Editing an antibody Fv against a Paenisporosarcina sporulation protein

Our target is a YlmC/YmxH family sporulation protein from Paenisporosarcina: MKFTDIQQKEFIEASDGRMLGFVNDARISKENGTIESFFLAEPKKMLELFSGNRPTIVIRLSDIKVIGKDVVIVQSRGSEQG

Our starting antibody Fv, numbered sequentially along each chain, is: VH: QVQLQESGPGLVKPSETLSLTCTVSGGSISDNINFWGWIRQPPGKGLEWIGSILTPDLILYNPSLKSRVTISVDTSKNQFSLKMNSMTAADTAVYYCARITLDTPRLDRGHGDLYFDYWGQGTLVTVSS VL: QSALTQPPSVSGAPGQRVAISCTGSSANVKLEYSVHWYQQLPRTAPKLLIYGDDERPSGVPDRFSGSQSGTSASLVITGLQPEDEADYFCQSIDRSLGAHVFGTGTKVTVL

Modelled complex:
């Protein structure tokens, strides 16, 4: 799976169905080069990203439960946004 | 068409564990799209969600019941199960299994919809000494 | 833990209109998620009637309709028929609990 493939999938919270957004960045471990987490944003919020006032949602790989064709189902346990 | 059927004992003694199984036909329990859930209804009263399962690694519980409830899946039998410990008279109810679908979200709402689109017929569980 | 309030009963004559409200636990509580509705005929399982506030599943007559205003949801039955005599439950998500919650239920009586 390419990074651009997962960027096309909508992340959805399992417990309430909330749309979390789409992957726009990733945290990569300098120790082993693996992806540790994804940063999510809605496409229409790009101006907020540039302003530095960003409601960024962080999803660890362990939070990902299902990777479907169009959606990724997650169960977040300790996201930075809560 | 998806069909669900509850099975298990109708009578449980106080302090014992309830064990129920739901058999799914006309669809796959491991479709990775739908949750499979348990709901109960005390006689003459309302509905209470107990919990639901999407995969063995994703199980959601009603916080009020979580300490005594376990939900599991057996994909080879196309079944999912409920265990509820420490039963009391207050747990006397009709127990339903159901499918919970996640409907695609509307962009203007910020959330998808989670609703119970197919139900089993229900099974009465009486807790009696 | 019952998060959604419904009137205990409503009644109407055949052909009339009845409406059932569904509200949060206090007057100012916003409904943050869609509301879904279920019909429970006597001694039967609930059946999905309305989803996503206002959508009807296949096979549900158009005399059943739903709406949501942000603080209240409503199920409306027009052209009331004897077979509509049942209990009706709304359902949504309690965001703070991450839990499905059902309304207290409404008994519809056809006079």
């Amino acid at each position: 799976m390419k990074f651009t493939d997962i960027q096309q999938k909508e992340f959805i919270e399992a417990s309430d169905g909330r749309m979390l957004g789409f992957v726009n960045d990733a945290r990569i471990s300098k120790e082993n080069g693996t992806i540790e987490s994804f940063f999510l944003a809605e496409p229409k919020k790009m101006l907020e990203l540039f302003s530095g006032n960003r409601p960024t949602i962080v999803i660890r790989l362990s939070d990902i439960k299902v990777i479907g064709k169009d959606v990724v189902i997650v169960q977040s346990r300790g996201s930075e946004q809560g | 068409q998806v069909q669900l059927q509850e099975s298990g004992p109708g009578l449980v003694k106080p302090s014992e564990t309830l064990s129920l199984t739901c058999t799914v036909s006309g669809g796959s329990i491991s479709d990775n799209i739908n949750f499979w859930g348990w709901i109960r209804q005390p006689p003459g009263k309302g509905l209470e969600w107990i919990g639901s399962i999407l995969t063995p690694d994703l199980i959601l519980y009603n916080p009020s019941l979580k300490s005594r409830v376990t939900i599991s899946v057996d994909t080879s039998k196309n079944q999912f199960s409920l265990k509820m410990n420490s039963m009391t008279a207050a747990d006397t109810a009709v127990y339903y299994c159901a499918r919970i679908t996640l409907d695609t979200p509307r962009l203007d709402r910020g959330h998808g919809d989670l609703y119970f689109d197919y139900w089993g017929q229900g099974t009465l569980v009486t807790v009696s000494s | 833990q019952s998060a959604l309030t419904q009137p205990p009963s409503v009644s109407g004559a055949p052909g009339q209109r009845v409406a059932i409200s569904c509200t949060g636990s206090s007057a100012n509580v916003k409904l943050e998620y869609s509301v879904h509705w279920y019909q429970q005929l006597p001694r039967t399982a609930p059946k999905l009637l309305i989803y996503g506030d206002d959508e009807r599943p296949s096979g549900v007559p158009d005399r059943f309709s739903g709406s949501q205003s942000g603080t209240s949801a409503s199920l409306v039955i027009t052209g009331l028929q004897p077979e509509d005599e049942a209990d009706y439950f709304c359902q949504s998500i309690d965001r703070s609990l991450g839990a499905h919650v059902f309304g207290t239920g409404t008994k519809v009586t056809v006079l």

Every structure and binding outcome here is a computed prediction, with no experiment behind it.

We begin with heavy-chain G110A. What this edit does to predicted binding is leave it about as is. Gly110, in CDR-H3, makes a backbone-to-backbone hydrogen bond with target Met19, and alanine keeps it, so the added methyl seems to be tolerated. Heavy-chain Pro105 also comes to rest against target Glu10, to no clear benefit. We keep the starting design as the parent, the best design so far.

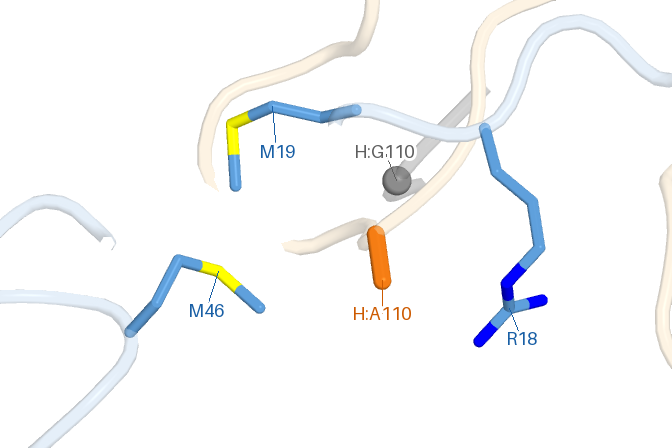
Heavy-chain G110A is shown with the old side chain in gray, the new one in orange, and target Arg18, Met19 and Met46 in blue. Here and below, any dashes link polar atoms that lie close in one sampled model; the discussion ignores those that don't recur across predictions.

Next comes heavy-chain G112L/light-chain Y33F. The pair leaves the Fv a far weaker predicted binder. In the parent, Gly112 hydrogen-bonds through its backbone to target Gly17, while Tyr33 lies against target Asp16 and hydrogen-bonds to it. The candidate cannot be placed reliably on the target. Leucine may crowd the backbone pairing, and phenylalanine lacks tyrosine's hydroxyl, but we cannot separate the two effects.

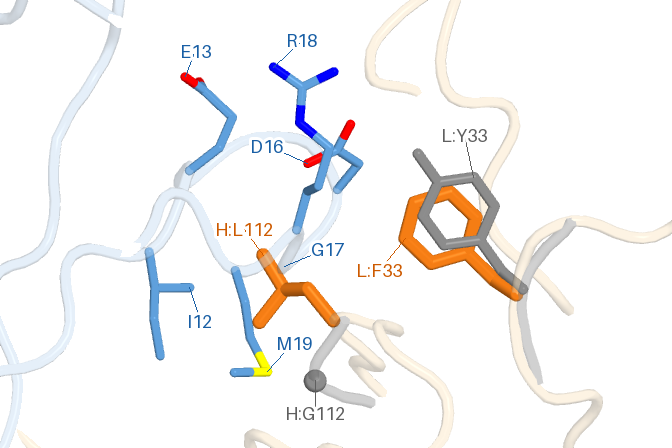
Heavy-chain G112L/light-chain Y33F is laid onto the parent's pose, near target Ile12, Asp16, Gly17 and Met19.

Now take heavy-chain N32I, in CDR-H1. Honestly, this mutant looks like a step backward in the prediction. Asn32 rests against target Val66, so you might expect a hydrophobic replacement to suit it. Yet the candidate's position on the target becomes uncertain, and the contacts do not tell us why.

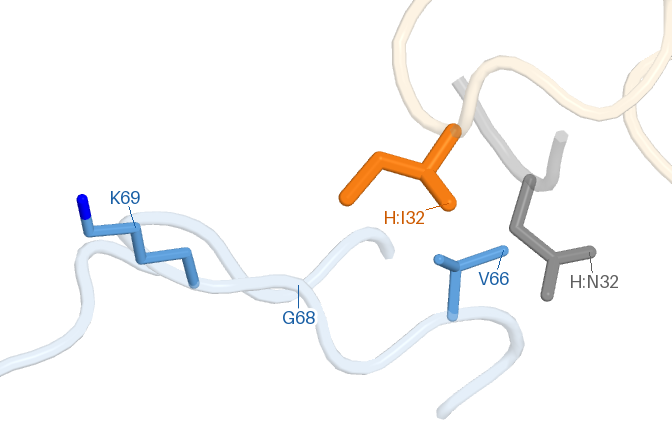
Heavy-chain N32I is shown with target Val66, Gly68 and Lys69.

Computationally, the candidate carrying heavy-chain P105Y/L114R binds very unfavorably compared with the parent. Pro105 has no steady partner in the parent, and Leu114 sits against target Asp16. Arginine beside aspartate sounds attractive, but no dependable complex emerges. Perhaps the long, charged side chain does not fit, or losing proline reshapes CDR-H3.

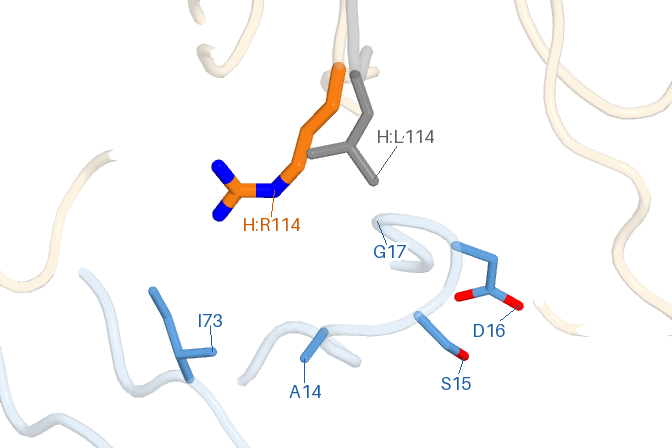
Heavy-chain L114R is laid onto the parent's pose, near target Ser15, Asp16 and Gly17.

The complex between the target and the heavy-chain L60I/L102I variant is predicted to be less tight than the parent's. Leu60 touches target Ser15 and Leu102 touches target Ile12, and with both edited the binding geometry is unclear. Isoleucine is similarly hydrophobic but branches closer to the backbone, so shape probably matters at one or both sites.

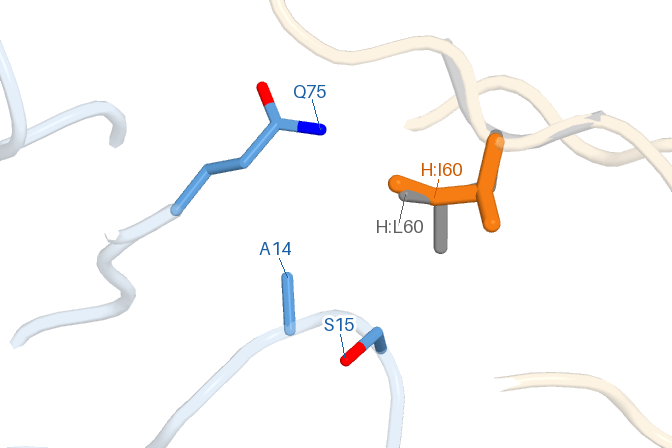
Heavy-chain L60I is laid onto the parent's pose, near target Ala14, Ser15 and Gln75.

In the heavy-chain D57L variant, the modelled interaction with the target is essentially preserved. Asp57, in CDR-H2, only grazes target Lys65 and Gln75, and leucine just brushes Lys65. This looks like a rim position whose charge matters little, and the parent stays.

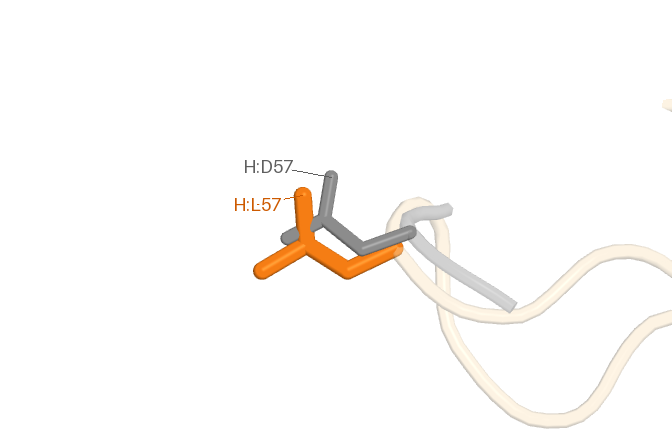
Heavy-chain D57L is shown, with no target residue close enough to draw.

What heavy-chain L107P/light-chain Y33F does to predicted binding is weaken it. Leu107 has only glancing contact with target Met19 and Lys44, and the candidate gives no trustworthy arrangement to compare. We have again removed the Tyr33 hydroxyl, the likely hydrogen-bond donor to target Asp16, though proline could also be distorting CDR-H3.

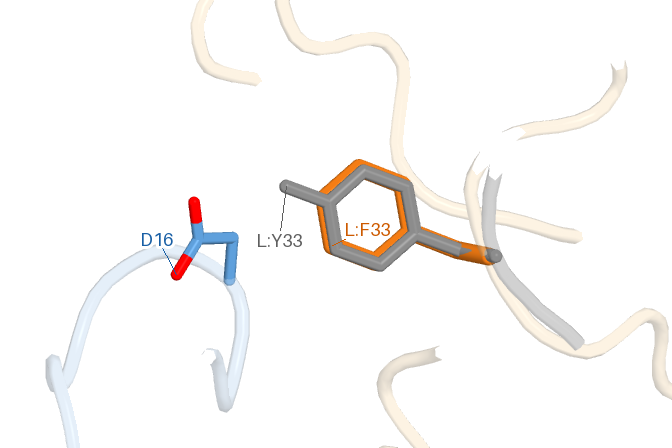
Light-chain Y33F is laid onto the parent's pose, beside target Asp16.

Heavy-chain L58I/light-chain R95E leaves the Fv a much weaker binder in the prediction. Leu58, in CDR-H2, nestles among target Ala14, Lys65 and Gln75. Arg95, in CDR-L3, sits near the like charge of target Arg18, so glutamate ought to relieve a repulsion. But the candidate finds no convincing fit. Either the altered branching at 58 outweighs that relief, or the charge reversal is itself unhelpful.

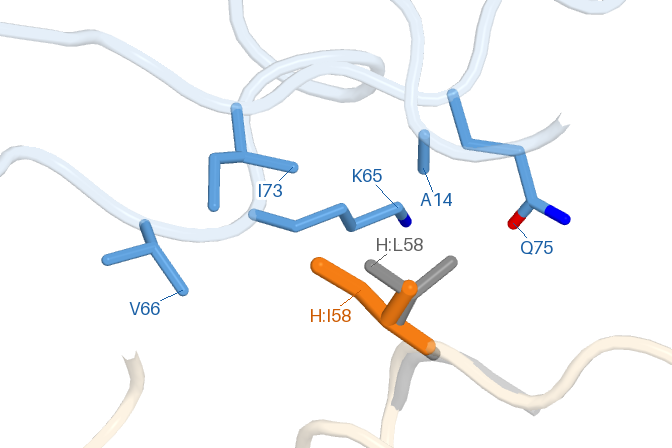
Heavy-chain L58I is laid onto the parent's pose, near target Ala14, Lys65 and Gln75.

How about light-chain I93T? Honestly, its predicted binding looks like a step backward. Ile93 leans on target Asp16, and with threonine we can no longer say where the Fv sits. A smaller, more polar side chain may cover that part of the target's loop less well.

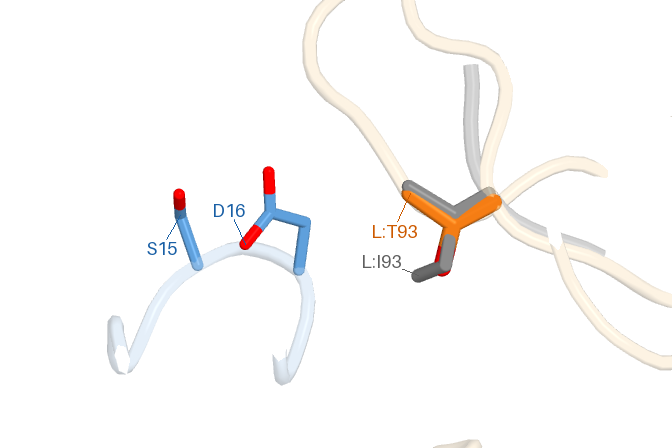
Light-chain I93T is laid onto the parent's pose, near target Ser15 and Asp16.

Computationally, the candidate carrying heavy-chain F35W binds comparably to the parent. Phe35, in CDR-H1, contacts target Ala14, and tryptophan does the same. There seems to be room for the larger ring but nothing new for it to reach, so we keep phenylalanine.

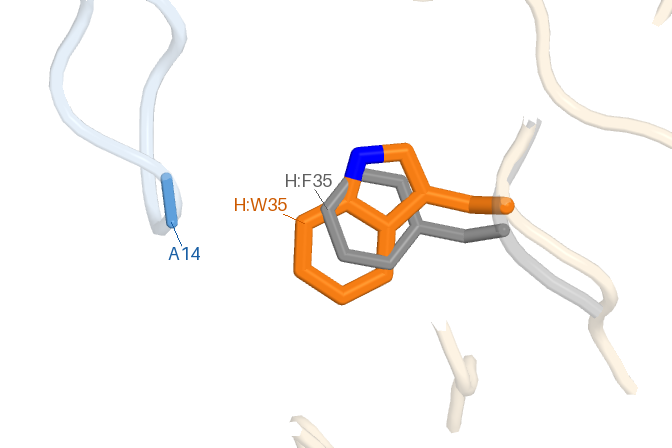
Heavy-chain F35W is shown with target Ala14.

The light-chain G98H variant is predicted to bind the target less tightly than the parent does. Gly98, in CDR-L3, skims target Ser15, and histidine leaves the placement in doubt. The ring may be too bulky here, or the loop may need glycine's flexibility.

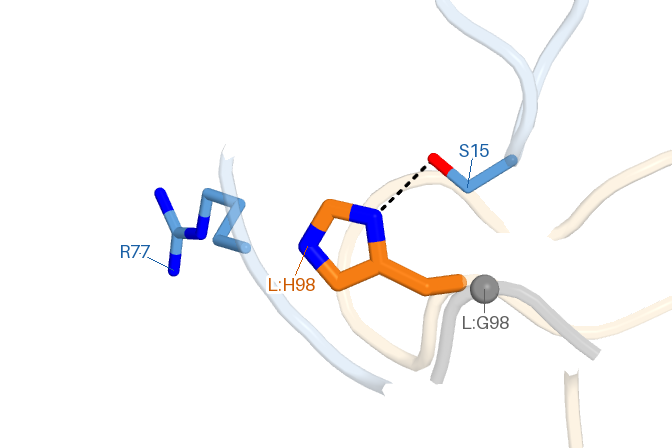
Light-chain G98H is shown with target Ser15 and Arg77.

In the heavy-chain T104Y variant, the predicted interaction with the target is strengthened. Thr104, in CDR-H3, has no consistent contact, whereas tyrosine reaches Val71 on a target strand. Covering that hydrophobic side chain with a ring plausibly explains the gain, even though heavy-chain Asn32 loses its contact with target Val66. This candidate becomes the parent.

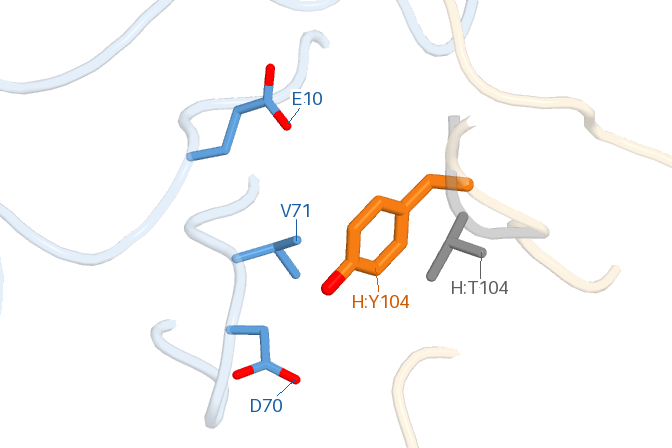
Heavy-chain T104Y is shown with target Glu10, Asp70 and Val71.

On that parent comes heavy-chain L58W. What it does to predicted binding is weaken it sharply. Leucine's fit among target Ala14, Lys65 and Gln75 gives way to a complex too uncertain to read. Tryptophan is probably too large, and the earlier candidate containing L58I is at least consistent with a site that prefers leucine's shape.

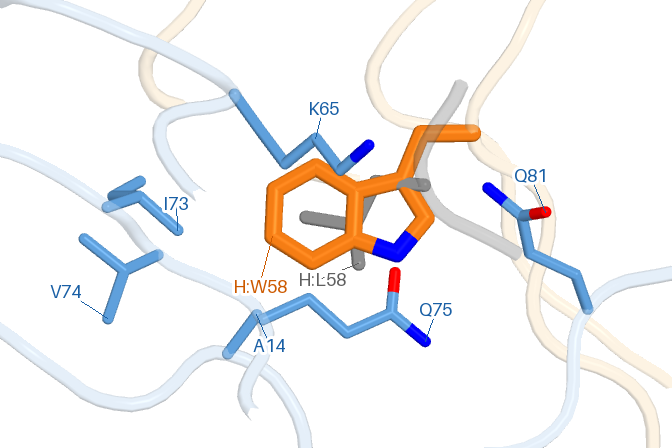
Heavy-chain L58W is shown with target Ala14, Lys65, Ile73 and Gln75.

Heavy-chain G112A leaves the Fv a stronger predicted binder. Alanine keeps glycine's backbone hydrogen bond to target Gly17, so the contacts alone do not explain the gain. A methyl group may steady the loop where the leucine we saw earlier would be too bulky, although that leucine came with a second edit. We carry G112A forward with T104Y.

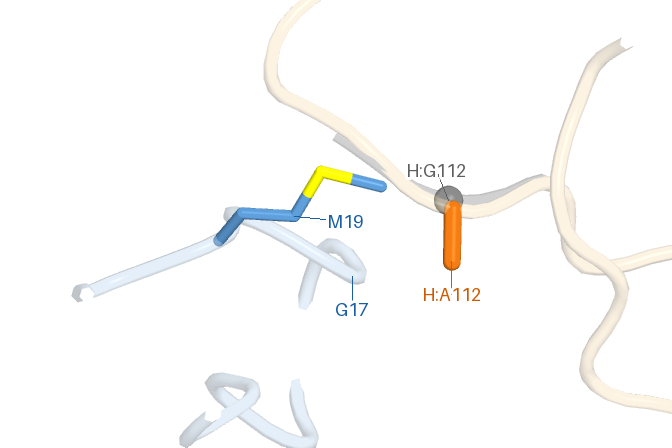
Heavy-chain G112A is shown with target Gly17 and Met19.

Now consider heavy-chain L102S/light-chain Y33N. Honestly, the modelled mutant looks like a long step backward. In the parent, Leu102 covers target Ile12 and Tyr33 holds target Asp16, while the candidate has no well-defined binding mode. Serine gives up hydrophobic surface, and asparagine gives up the ring and its reach. Either loss could be responsible.

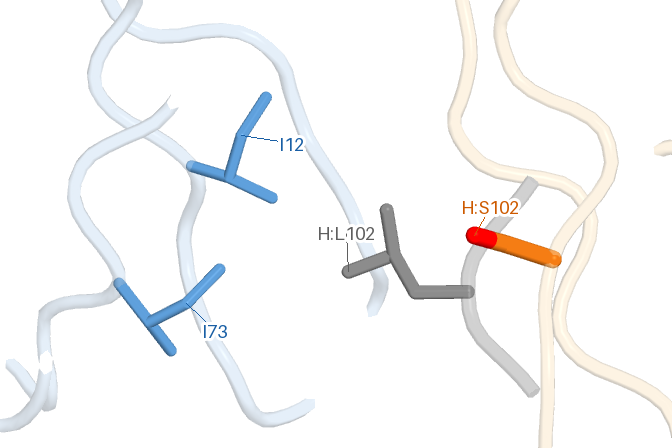
Heavy-chain L102S is laid onto the parent's pose, near target Ile12 and Ile73.

Computationally, the candidate carrying heavy-chain L102F binds about as well as the parent. Phenylalanine keeps the contact with target Ile12 and adds target Ile73, but heavy-chain Leu54 loses its own contact with Ile73. That looks like an even trade, and the parent keeps leucine.

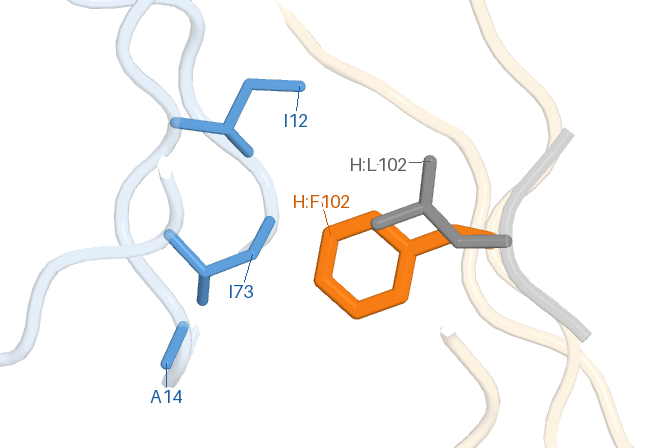
Heavy-chain L102F is shown with target Ile12, Ala14 and Ile73.

The complex between the target and the heavy-chain T55N/P105K variant is predicted to be tighter than the parent's. Thr55, in CDR-H2, hardly reaches target Val66, whereas asparagine hydrogen-bonds to the backbone of target Lys65. Pro105 brushes target Met19 in this parent, and lysine finds no lasting partner.

The neighbors shift too. Heavy-chain Tyr104 gives up the hydrogen bond to target Glu10 and the contact with target Met19 that it has in the parent, and now lies against target Asp70 and hydrogen-bonds to it. Heavy-chain Ala112 gains target Ile12, while heavy-chain Leu54 loses target Ile73. The new bond from Asn55 may help, and removing proline may let CDR-H3 resettle, but neither edit is tested alone. We keep both.

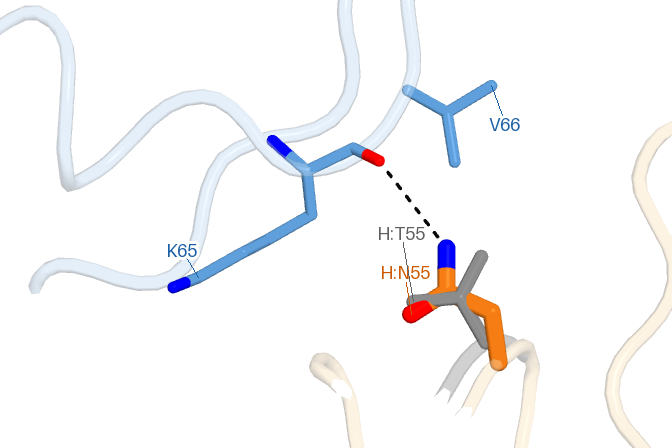
Heavy-chain T55N is shown with target Lys65 and Val66.

That makes heavy-chain T55N/T104Y/P105K/G112A, with the light chain unchanged, our best design overall. It is predicted to bind far better than the start, with moderate confidence in the modelled interface. Its sequence is: VH: QVQLQESGPGLVKPSETLSLTCTVSGGSISDNINFWGWIRQPPGKGLEWIGSILNPDLILYNPSLKSRVTISVDTSKNQFSLKMNSMTAADTAVYYCARITLDYKRLDRGHADLYFDYWGQGTLVTVSS VL: QSALTQPPSVSGAPGQRVAISCTGSSANVKLEYSVHWYQQLPRTAPKLLIYGDDERPSGVPDRFSGSQSGTSASLVITGLQPEDEADYFCQSIDRSLGAHVFGTGTKVTVL

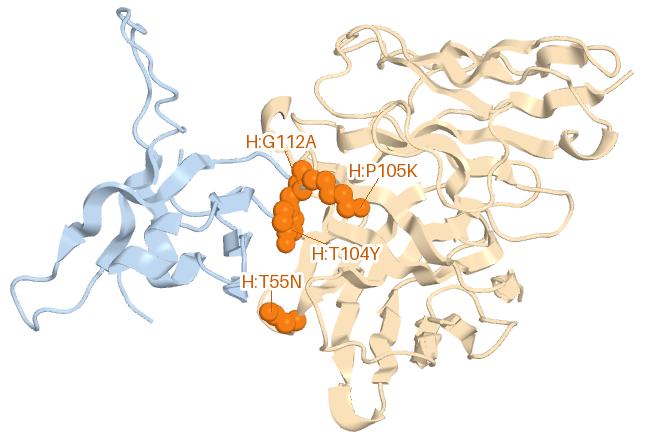
The whole final complex shows the target in pale blue, the binder in pale orange, and the side chains that differ from the start as orange spheres.

So what does this target want? Along its loop from Ala14 to Met19, the predictions favor backbone hydrogen bonds from small residues at heavy-chain 110 and 112, with glycine or alanine at the first and alanine preferred at the second. They favor keeping light-chain Tyr33 and Ile93 around target Asp16, an aromatic ring at heavy-chain 35 against target Ala14, and heavy-chain Leu60 against target Ser15. Remember, though, that Tyr33 and Leu60 are only ever edited alongside another position.

Across the target's strands, the predictions favor hydrophobic cover for Ile12, Val66, Val71 and Ile73. On the heavy chain, that comes from Ile33, Leu54, leucine or phenylalanine at 102, and tyrosine at 104, which can also hydrogen-bond to target Asp70. Beside target Lys65, they favor heavy-chain Leu58, along with Asn55 when paired with Lys105.

What they disfavor is tryptophan at heavy-chain 58, isoleucine at heavy-chain 32, threonine at light-chain 93 and histidine at light-chain 98. More tentatively, the paired edits argue against bulk at heavy-chain 112 and a small polar residue at heavy-chain 102. And be wary of simple charge matching, because both candidates that introduce an opposite charge beside target Asp16 or Arg18 are predicted to bind far worse.